# Fitting an antibody to a cupin surface, one mutant at a time

A tryptophan on a beta strand is the landmark of this binding site, with a short acidic helix and a patch of nonpolar side chains nearby. It belongs to the target, an (S)-ureidoglycine aminohydrolase cupin domain-containing protein from Pseudomonadota. The binder is an antibody Fv. Every structure and outcome here comes from computer prediction, and no binding has been measured.

Target sequence: MLPALLNQTAPELQPWGTPEDIGAETLEGPIAVAGLLVLGTPETAISAGYYSATRGRYRVVYPFHEHATVLEGRVTITATATGRSVTYGPGDSWVITRGEELIWSIETDIVRKFYFATTGDL

Starting binder: VH: QVQLQQSGAELVKPGASVKLSCTPSGFDILLMNIQWVKQRPEQGLEWIGRINAILGKTKYDPKFQGKATITADTSSNTAYLQLSSLTSEDTAVYYCASTEFMVPNTRGFEYWGQGTTVTVSS VL: DIEMTQSPSSLGVSVGEKVTMSCKSSQNLLSEVVNVYYLAWYQQKPGQSPKLLIYWASTRESGVPDRFTGTGSGTDFTLTISSVKAEDLAVYYCQQSIQPPYTFGAGTKLELK

This is the structural model for those sequences.
Amino acid sequence: MLPALLNQTAPELQPWGTPEDIGAETLEGPIAVAGLLVLGTPETAISAGYYSATRGRYRVVYPFHEHATVLEGRVTITATATGRSVTYGPGDSWVITRGEELIWSIETDIVRKFYFATTGDL
Amino acid sequence: QVQLQQSGAELVKPGASVKLSCTPSGFDILLMNIQWVKQRPEQGLEWIGRINAILGKTKYDPKFQGKATITADTSSNTAYLQLSSLTSEDTAVYYCASTEFMVPNTRGFEYWGQGTTVTVSS
Amino acid sequence: DIEMTQSPSSLGVSVGEKVTMSCKSSQNLLSEVVNVYYLAWYQQKPGQSPKLLIYWASTRESGVPDRFTGTGSGTDFTLTISSVKAEDLAVYYCQQSIQPPYTFGAGTKLELK
Repeated sequence: MLPALLNQTAPELQPWGTPEDIGAETLEGPIAVAGLLVLGTPETAISAGYYSATRGRYRVVYPFHEHATVLEGRVTITATATGRSVTYGPGDSWVITRGEELIWSIETDIVRKFYFATTGDL
Repeated sequence: QVQLQQSGAELVKPGASVKLSCTPSGFDILLMNIQWVKQRPEQGLEWIGRINAILGKTKYDPKFQGKATITADTSSNTAYLQLSSLTSEDTAVYYCASTEFMVPNTRGFEYWGQGTTVTVSS
Repeated sequence: DIEMTQSPSSLGVSVGEKVTMSCKSSQNLLSEVVNVYYLAWYQQKPGQSPKLLIYWASTRESGVPDRFTGTGSGTDFTLTISSVKAEDLAVYYCQQSIQPPYTFGAGTKLELK
């Protein structure tokens, strides 16, 4: 059992670079991304972990299906296909499917999430 | 272990074009940048460019713009390097290499294909 | 373009010796956003593809022996092999990846005396 509590001190995250280093595109930066993998490896179909991004905007096409919960900060995620935007804060969750093109707008100094992802078929 | 499988050696005439392929085995091209590197003995390693297949974005060294065209076909999990208007200066080994978007990100070229020798003979 | 200058161009060694080789960039390789140096080292043996040894200036890639050590900061970087083995005879390249084009140094050839 690996808990992620809203009132818990977050673990130290490791640098993951910029949005470009994780396959995304910075629109308004600079943005640093960081994370900690707690389940799986870079090569496994299933993974879970922590992710953070600093203030800015980036475009991403999701390479996996993801459930995630925001632990800290605020992000507005816009679906480019429809223009639909949703703002997420601590305790809010999403399901995003592989192939969705989104714009992340990080509205606080940092946003942090706990996620579960799979590259497998649904 | 990720393997990048490259197409076989090419013997071509000056002025022709050639299209080289690079297929990751056991890993989705959408989870990486595919980099292309030229190696002549006298010049060492030269970065040509890269493709982010999930965003459909390329970057090139300006020296190779007009010479090189990098594409990807996500349905066949394959990236391509097309070289046009071949001259003797294009005689080299061409490598594909990858930078994974999964974590930890190194921004180093973690996996390399075996190389494709292109020989331009007049 | 960021110029990468390696020295020496070749280096003769005996098995068991400690060696160092230098890589100097024309610009600082520190990403102030991420707080890492985007500098990598590769090993290329004759007839083989390059192999990543070190990334972020000092972090060893998985499976790389701990006799390989990357150090440095700013524009000045060093690869050290604490005790050379025969299998280490190769050309070593540095590369910056802070901005495109992702340029390589010309290489340092490590060979037996």

Binder residues carry the prefix H: for the heavy chain or L: for the light chain, and target residues have none. Numbering is sequential along each chain and follows no antibody scheme.

At the start, CDR-H3 reaches the tryptophan, Trp16, and the helix formed by Glu20, Asp21 and Ile22. CDR-H2 lies over Gly23, Glu25 and Val61, CDR-H1 meets Glu43 and Pro63, and the light chain touches Pro15, Gly17, Asp21 and Pro30 to Ala32. Each mutant is built on and compared with the working design, the best one so far.

## H:M32H, H:N33Y and H:V103R

Put simply, H:M32H, H:N33Y and H:V103R together are predicted to make this binder stick to the target far more tightly. In CDR-H1, H:Asn33 only grazes Glu20, whereas the longer H:Tyr33 rests against it and hydrogen-bonds to its backbone. Position 32 has no stable contact before or after.

In CDR-H3, H:Val103 touches Trp16 and Leu37, while H:Arg103 lies against Trp16 and Ile22. Arginine can suit an aromatic neighbor in acidic surroundings, but no mutation here can be credited alone. All three enter the working design.

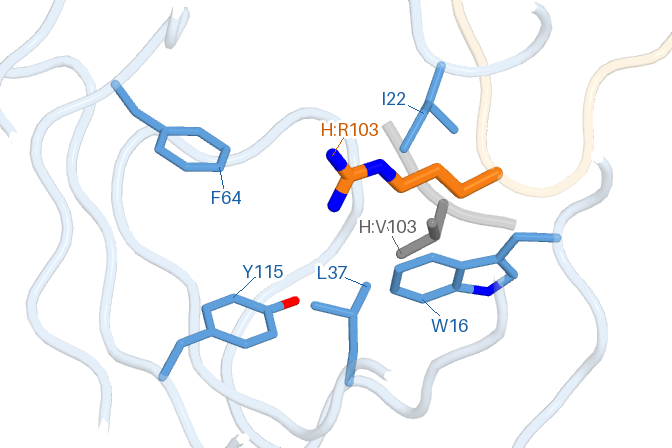
H:V103R is shown with Trp16, Ile22, Leu37, Phe64 and Tyr115, with the old side chain in gray, the new one in orange and target residues in blue. The close-ups each come from a single predicted structure, whose polar contacts are dashed; the discussion ignores those that don't recur across predictions.

## L:V33A

If L:V33A is applied to the binder, binding is expected to go down. L:Val33, in CDR-L1, sits against Gly17 and Ala32, while alanine merely brushes Pro15. Such small target residues offer little to reach for, so the binder probably needs valine's bulk to close the gap. Valine stays.

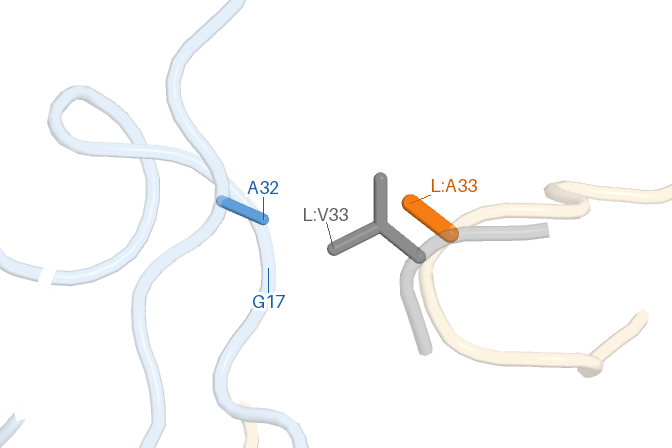
L:V33A is shown beside Gly17 and Ala32.

## H:R103M and H:P104Y

If the binder takes on H:R103M and H:P104Y, its predicted engagement with the target is greatly impaired. Methionine keeps the contact with Trp16, adds a backbone hydrogen bond to it, and trades Ile22 for Leu37 and Pro42. Next door in CDR-H3, H:Pro104 touches Trp16, but tyrosine lies against Pro42 instead.

These reasonable-looking contacts do not explain the drop. The lost positive charge or the bulky ring could be responsible, and neither mutation is kept.

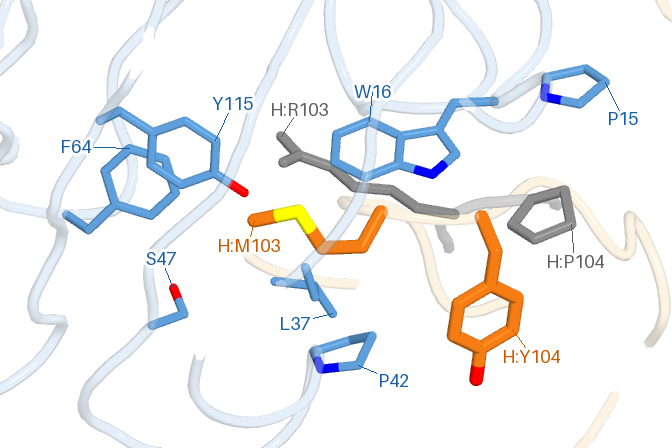
H:R103M and H:P104Y are shown with target residues including Trp16, Leu37, Pro42 and Phe64.

## H:I54V

Put simply, H:I54V makes the modelled binder stick much less tightly. Both side chains touch Val61 from CDR-H2, but with valine the neighboring H:Leu55 loses contact with Arg59. The penalty is large for a single methyl group, which suggests that isoleucine's exact shape helps seat this loop. Isoleucine is retained.

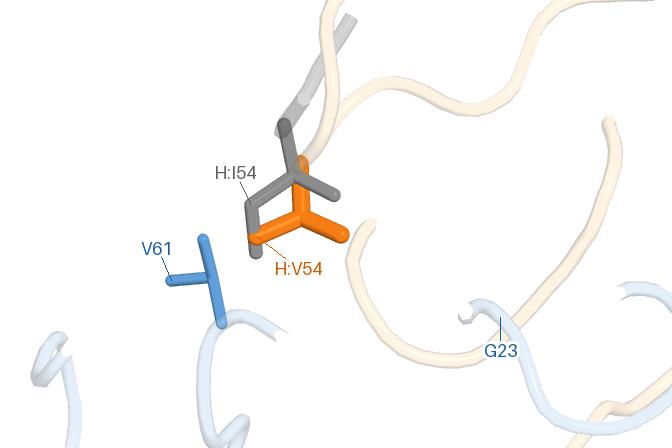
H:I54V is shown next to Gly23 and Val61.

## H:N105G

With H:N105G applied, predicted binding goes down. H:Asn105, in CDR-H3, rests against Asp21 and hydrogen-bonds to its backbone, whereas glycine makes no lasting contact. H:Arg107 and L:Val33 pick up contacts, but these apparently cannot replace a polar anchor on the helix. The working design keeps asparagine.

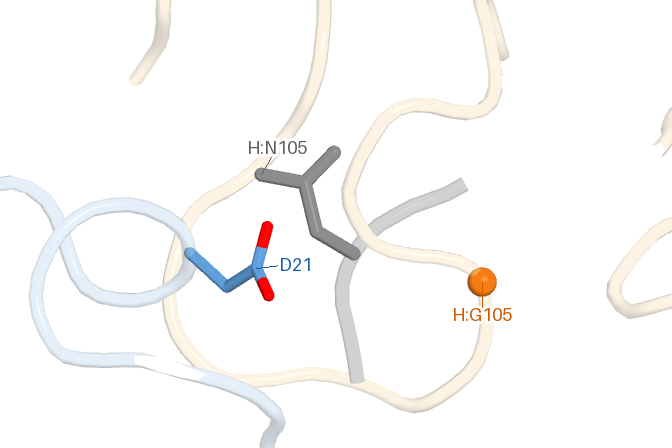
H:N105G is shown beside Asp21.

## H:I54L and H:R107K

A binder that takes on H:I54L and H:R107K is expected to engage the target far less well. Leucine still touches Val61 and also reaches Pro63. In CDR-H3, lysine preserves arginine's salt bridge with Asp21 and lies against that residue.

The contacts give no clear reason for the loss. A strict shape requirement at position 54 would fit both this mutant and H:I54V, although lysine may share the blame. Both mutations are dropped.

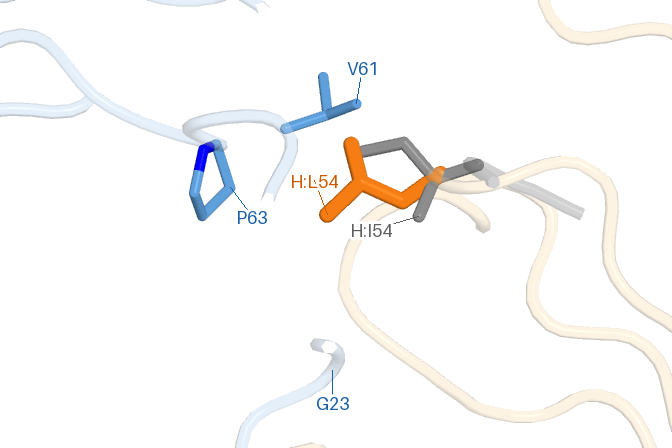
H:I54L is shown with Gly23, Val61 and Pro63.

## H:L55R and H:E100P

Put simply, H:L55R with H:E100P should make the binder stick more tightly, according to the prediction. H:Leu55, in CDR-H2, spreads over Ala24, Glu25 and Arg59 to Val61. Arginine keeps Val61 and forms a salt bridge with Glu25, despite coming near the positive Arg59. Its nonpolar stem and charged tip plausibly suit this mixed surface.

H:Glu100, in CDR-H3, has no stable contact at this stage, and proline just grazes Pro42, though the swap removes a negative charge facing an acidic target. The whole pose also shifts: H:Phe27 meets Glu43 and H:Leu31 gains Phe64 and Thr119, while H:Arg103 and H:Pro104 leave Trp16. Either mutation could drive the gain, and both join the working design.

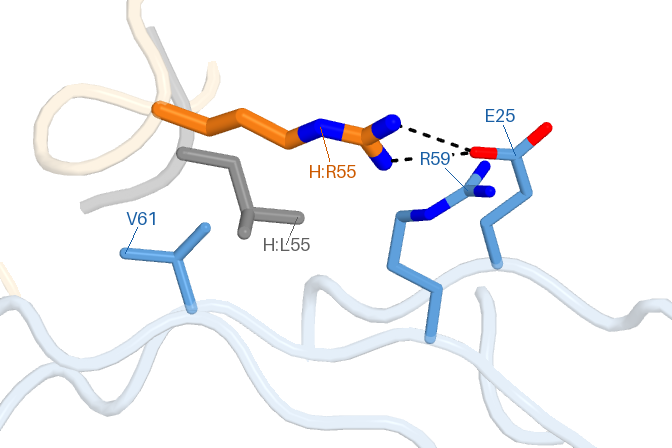
H:L55R is shown with Glu25, Arg59 and Val61, with the old binder laid onto the new pose.

## H:L31A

If H:L31A is applied, computed binding falls sharply. H:Leu31, in CDR-H1, nestles against Pro63, Phe64 and Thr119, while alanine barely reaches Pro63. The working design's hydrogen bond from H:His32 to the Pro42 backbone also disappears, as does the salt bridge from H:Lys57 to Glu25. Leucine appears to fill a nonpolar patch and steady the loops around it, and it stays.

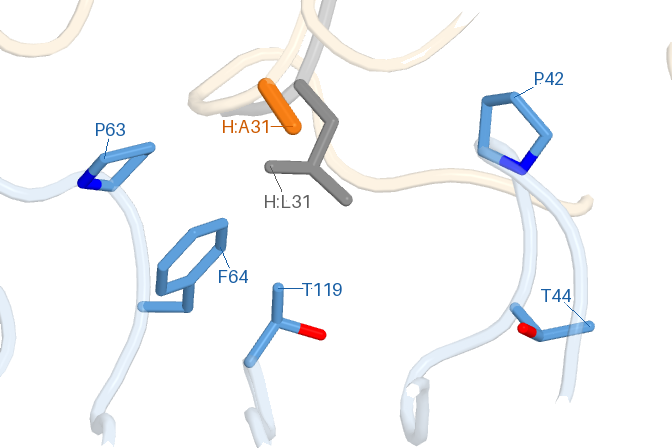
H:L31A is shown with Pro42, Thr44, Pro63, Phe64 and Thr119.

## H:D28E, H:L31D and H:N52D

If the binder takes on H:D28E, H:L31D and H:N52D, its modelled engagement is severely impaired. In CDR-H1, position 28 loses Thr119, and H:Asp31 only skims Pro63 and Thr119. In CDR-H2, H:Asp52 loses asparagine's hydrogen bond to the Gly23 backbone.

Aspartate is a poor partner for a nonpolar patch and normally cannot donate a hydrogen bond as asparagine can. Either effect could contribute, and none of these mutations is carried forward.

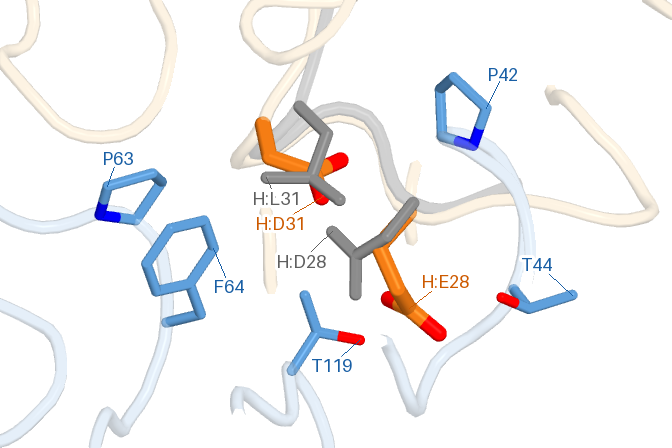
H:L31D and H:D28E are shown with Pro42, Thr44, Pro63, Phe64 and Thr119.

## H:F27N, H:L30I and H:N52L

Put simply, H:F27N, H:L30I and H:N52L leave the binder with a much looser predicted hold. In CDR-H1, H:Asn27 replaces ring contact with Glu43 by a hydrogen bond to its backbone, and H:Ile30 settles against Pro63 and Arg98, which leucine hardly touches.

H:Leu52 contacts Gly23 but cannot hydrogen-bond through its side chain, and H:Leu31 loses Phe64. The new contacts seem not to offset these losses, so the working design is unchanged.

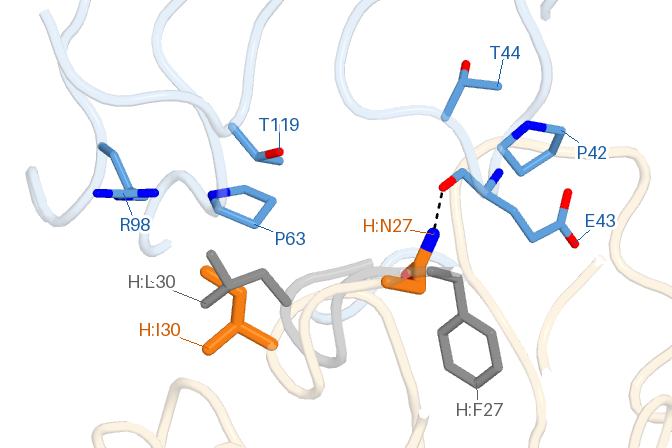
H:L30I and H:F27N are shown with target residues including Glu43, Pro63, Arg98 and Thr119.

## H:L30V and H:N52W

Applying H:L30V and H:N52W sends predicted binding steeply down. H:Val30 makes firmer contact with Pro63. H:Trp52 keeps a hydrogen bond to the Gly23 backbone and lies against Gly23 and Val61, while H:Asp28 gains a salt bridge with Arg98.

These added contacts leave the decline unexplained. Position 52 may need a side chain that is compact as well as able to donate a hydrogen bond, but it is never changed alone. Both mutations are set aside.

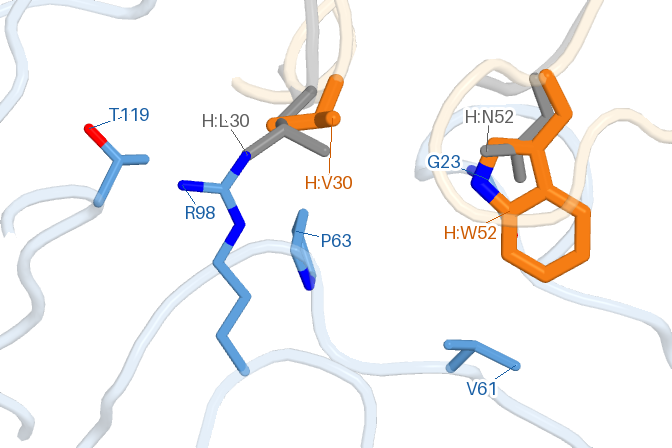
H:N52W and H:L30V are shown with Gly23, Val61, Pro63, Arg98 and Thr119.

## H:Y33Q and H:Y111K

With H:Y33Q and H:Y111K, the binder's engagement is predicted to be strongly impaired. Glutamine preserves the hydrogen bond to the Glu20 backbone but lacks tyrosine's close fit against that residue. In CDR-H3, H:Lys111 stays against Glu43 and exchanges tyrosine's hydrogen bond for a salt bridge.

Polar partners survive at both positions, so the missing rings may be what matters. Both tyrosines remain.

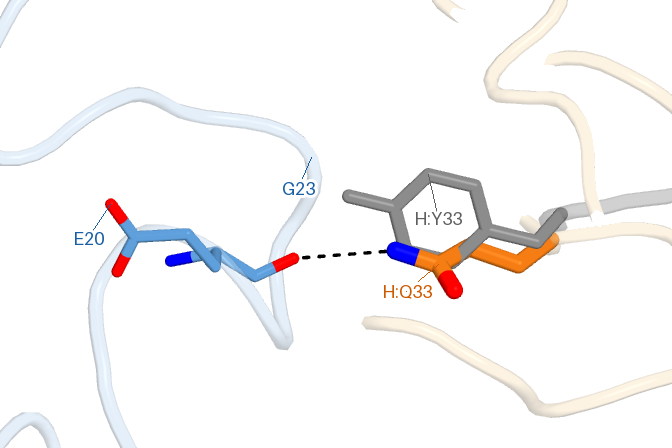
H:Y33Q is shown beside Glu20 and Gly23.

## H:P104G

Put simply, H:P104G makes the binder stick more tightly in the prediction. Proline now rests against Gln14, while glycine only brushes Trp16, Asp21 and Ile22. The gains lie nearby: the H:Met102 backbone hydrogen-bonds to Trp16, H:Asn105 forms a backbone-to-backbone hydrogen bond with Asp21, and L:Val36 reaches Pro15.

Glycine probably frees CDR-H3 to settle against the target. The benefit comes despite losing the H:Arg107 salt bridge with Asp21 and the H:His32 hydrogen bond to Pro42. H:P104G joins the working design.

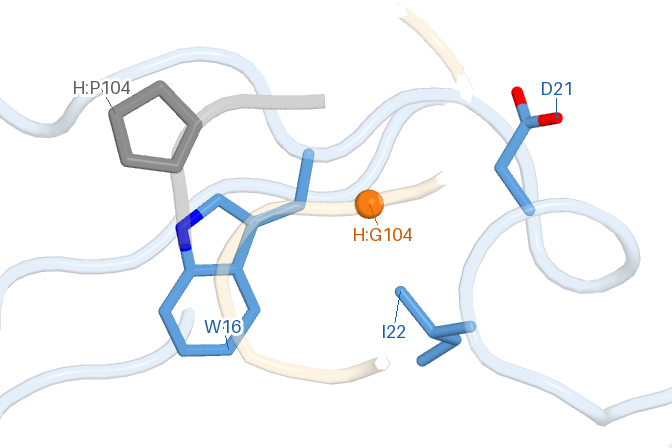
H:P104G is shown with Trp16, Asp21 and Ile22, with the old binder laid onto the new pose.

## H:Y33W and H:F101A

If H:Y33W and H:F101A are applied, binding is expected to drop a long way. Tryptophan touches Gly23, as tyrosine now does, but its hydrogen bond goes to the backbone of Asp21 instead of Glu20. In CDR-H3, H:Phe101 covers Ile22 and Gly23, whereas alanine scarcely reaches the helix.

H:Asn52 also loses its bond to Gly23. A gap left by phenylalanine or crowding by tryptophan could disturb this region, and neither mutation is adopted.

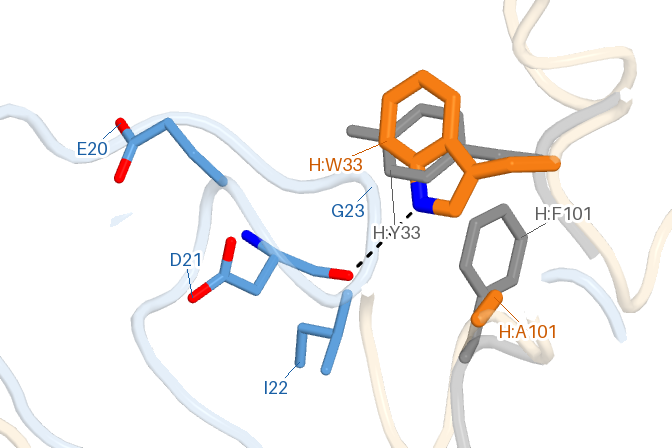
H:Y33W and H:F101A are shown with Glu20, Asp21, Ile22 and Gly23.

## H:L30Y

If the binder takes on H:L30Y, its predicted engagement is roughly preserved. Leucine only grazes Pro63 and Arg98, while tyrosine lies against both, reaches Thr119 and hydrogen-bonds to Arg98. However, H:Met102 loses its backbone hydrogen bond to Trp16, so gains at the rim may be cancelled nearer the center. Leucine stays.

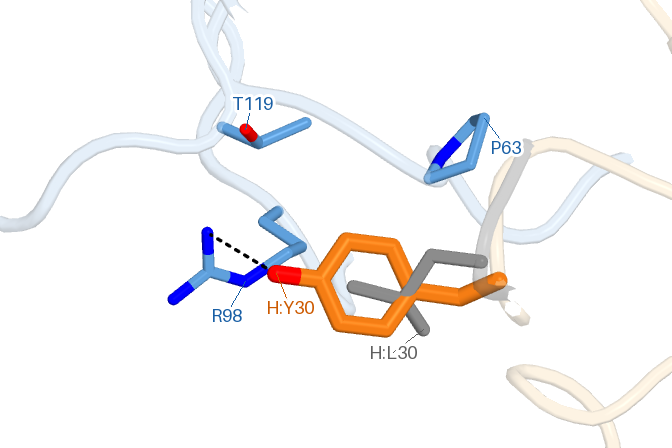
H:L30Y is shown with Pro63, Arg98 and Thr119.

## The resulting design

The best design carries H:M32H, H:N33Y, H:L55R, H:E100P, H:V103R and H:P104G. It is predicted to bind far better than the starting antibody, and its interface is modelled with confidence.

Final binder: VH: QVQLQQSGAELVKPGASVKLSCTPSGFDILLHYIQWVKQRPEQGLEWIGRINAIRGKTKYDPKFQGKATITADTSSNTAYLQLSSLTSEDTAVYYCASTPFMRGNTRGFEYWGQGTTVTVSS VL: DIEMTQSPSSLGVSVGEKVTMSCKSSQNLLSEVVNVYYLAWYQQKPGQSPKLLIYWASTRESGVPDRFTGTGSGTDFTLTISSVKAEDLAVYYCQQSIQPPYTFGAGTKLELK

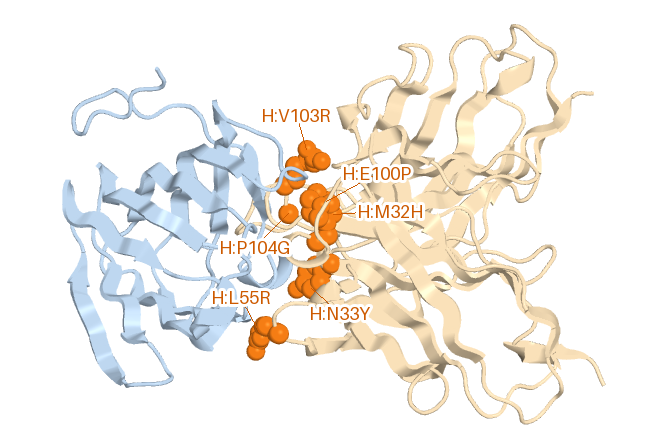
The final complex is shown with the target in pale blue, the binder in pale orange and the side chains that differ from the start as orange spheres.

## What this target wants from a binder

The predictions favor well-fitted nonpolar side chains: H:Leu31 against Phe64 and Thr119, H:Ile54 against Val61 and Pro63, and L:Val33 against Pro30 and Ala32. Shrinking any of them weakens predicted binding.

Along Glu20 to Gly23, they favor backbone hydrogen bonds from H:Tyr33, H:Asn52 and H:Asn105, with the ring of H:Phe101 alongside. A flexible H:Gly104 appears to help H:Met102 bond to Trp16. In the best design, H:Arg55 pairs with Glu25, and H:Arg103 ends up paired with Glu43, which also meets H:Tyr111. Of these residues, only the glycine and H:Asn105 are tested alone.

The predictions discourage acidic side chains at heavy-chain positions 31 and 52, bulk at 52 and 104, and the removal of interface rings, though that evidence comes from combined mutations. Extra contacts at the rim, such as those from position 30, bring no predicted gain in any mutant tried.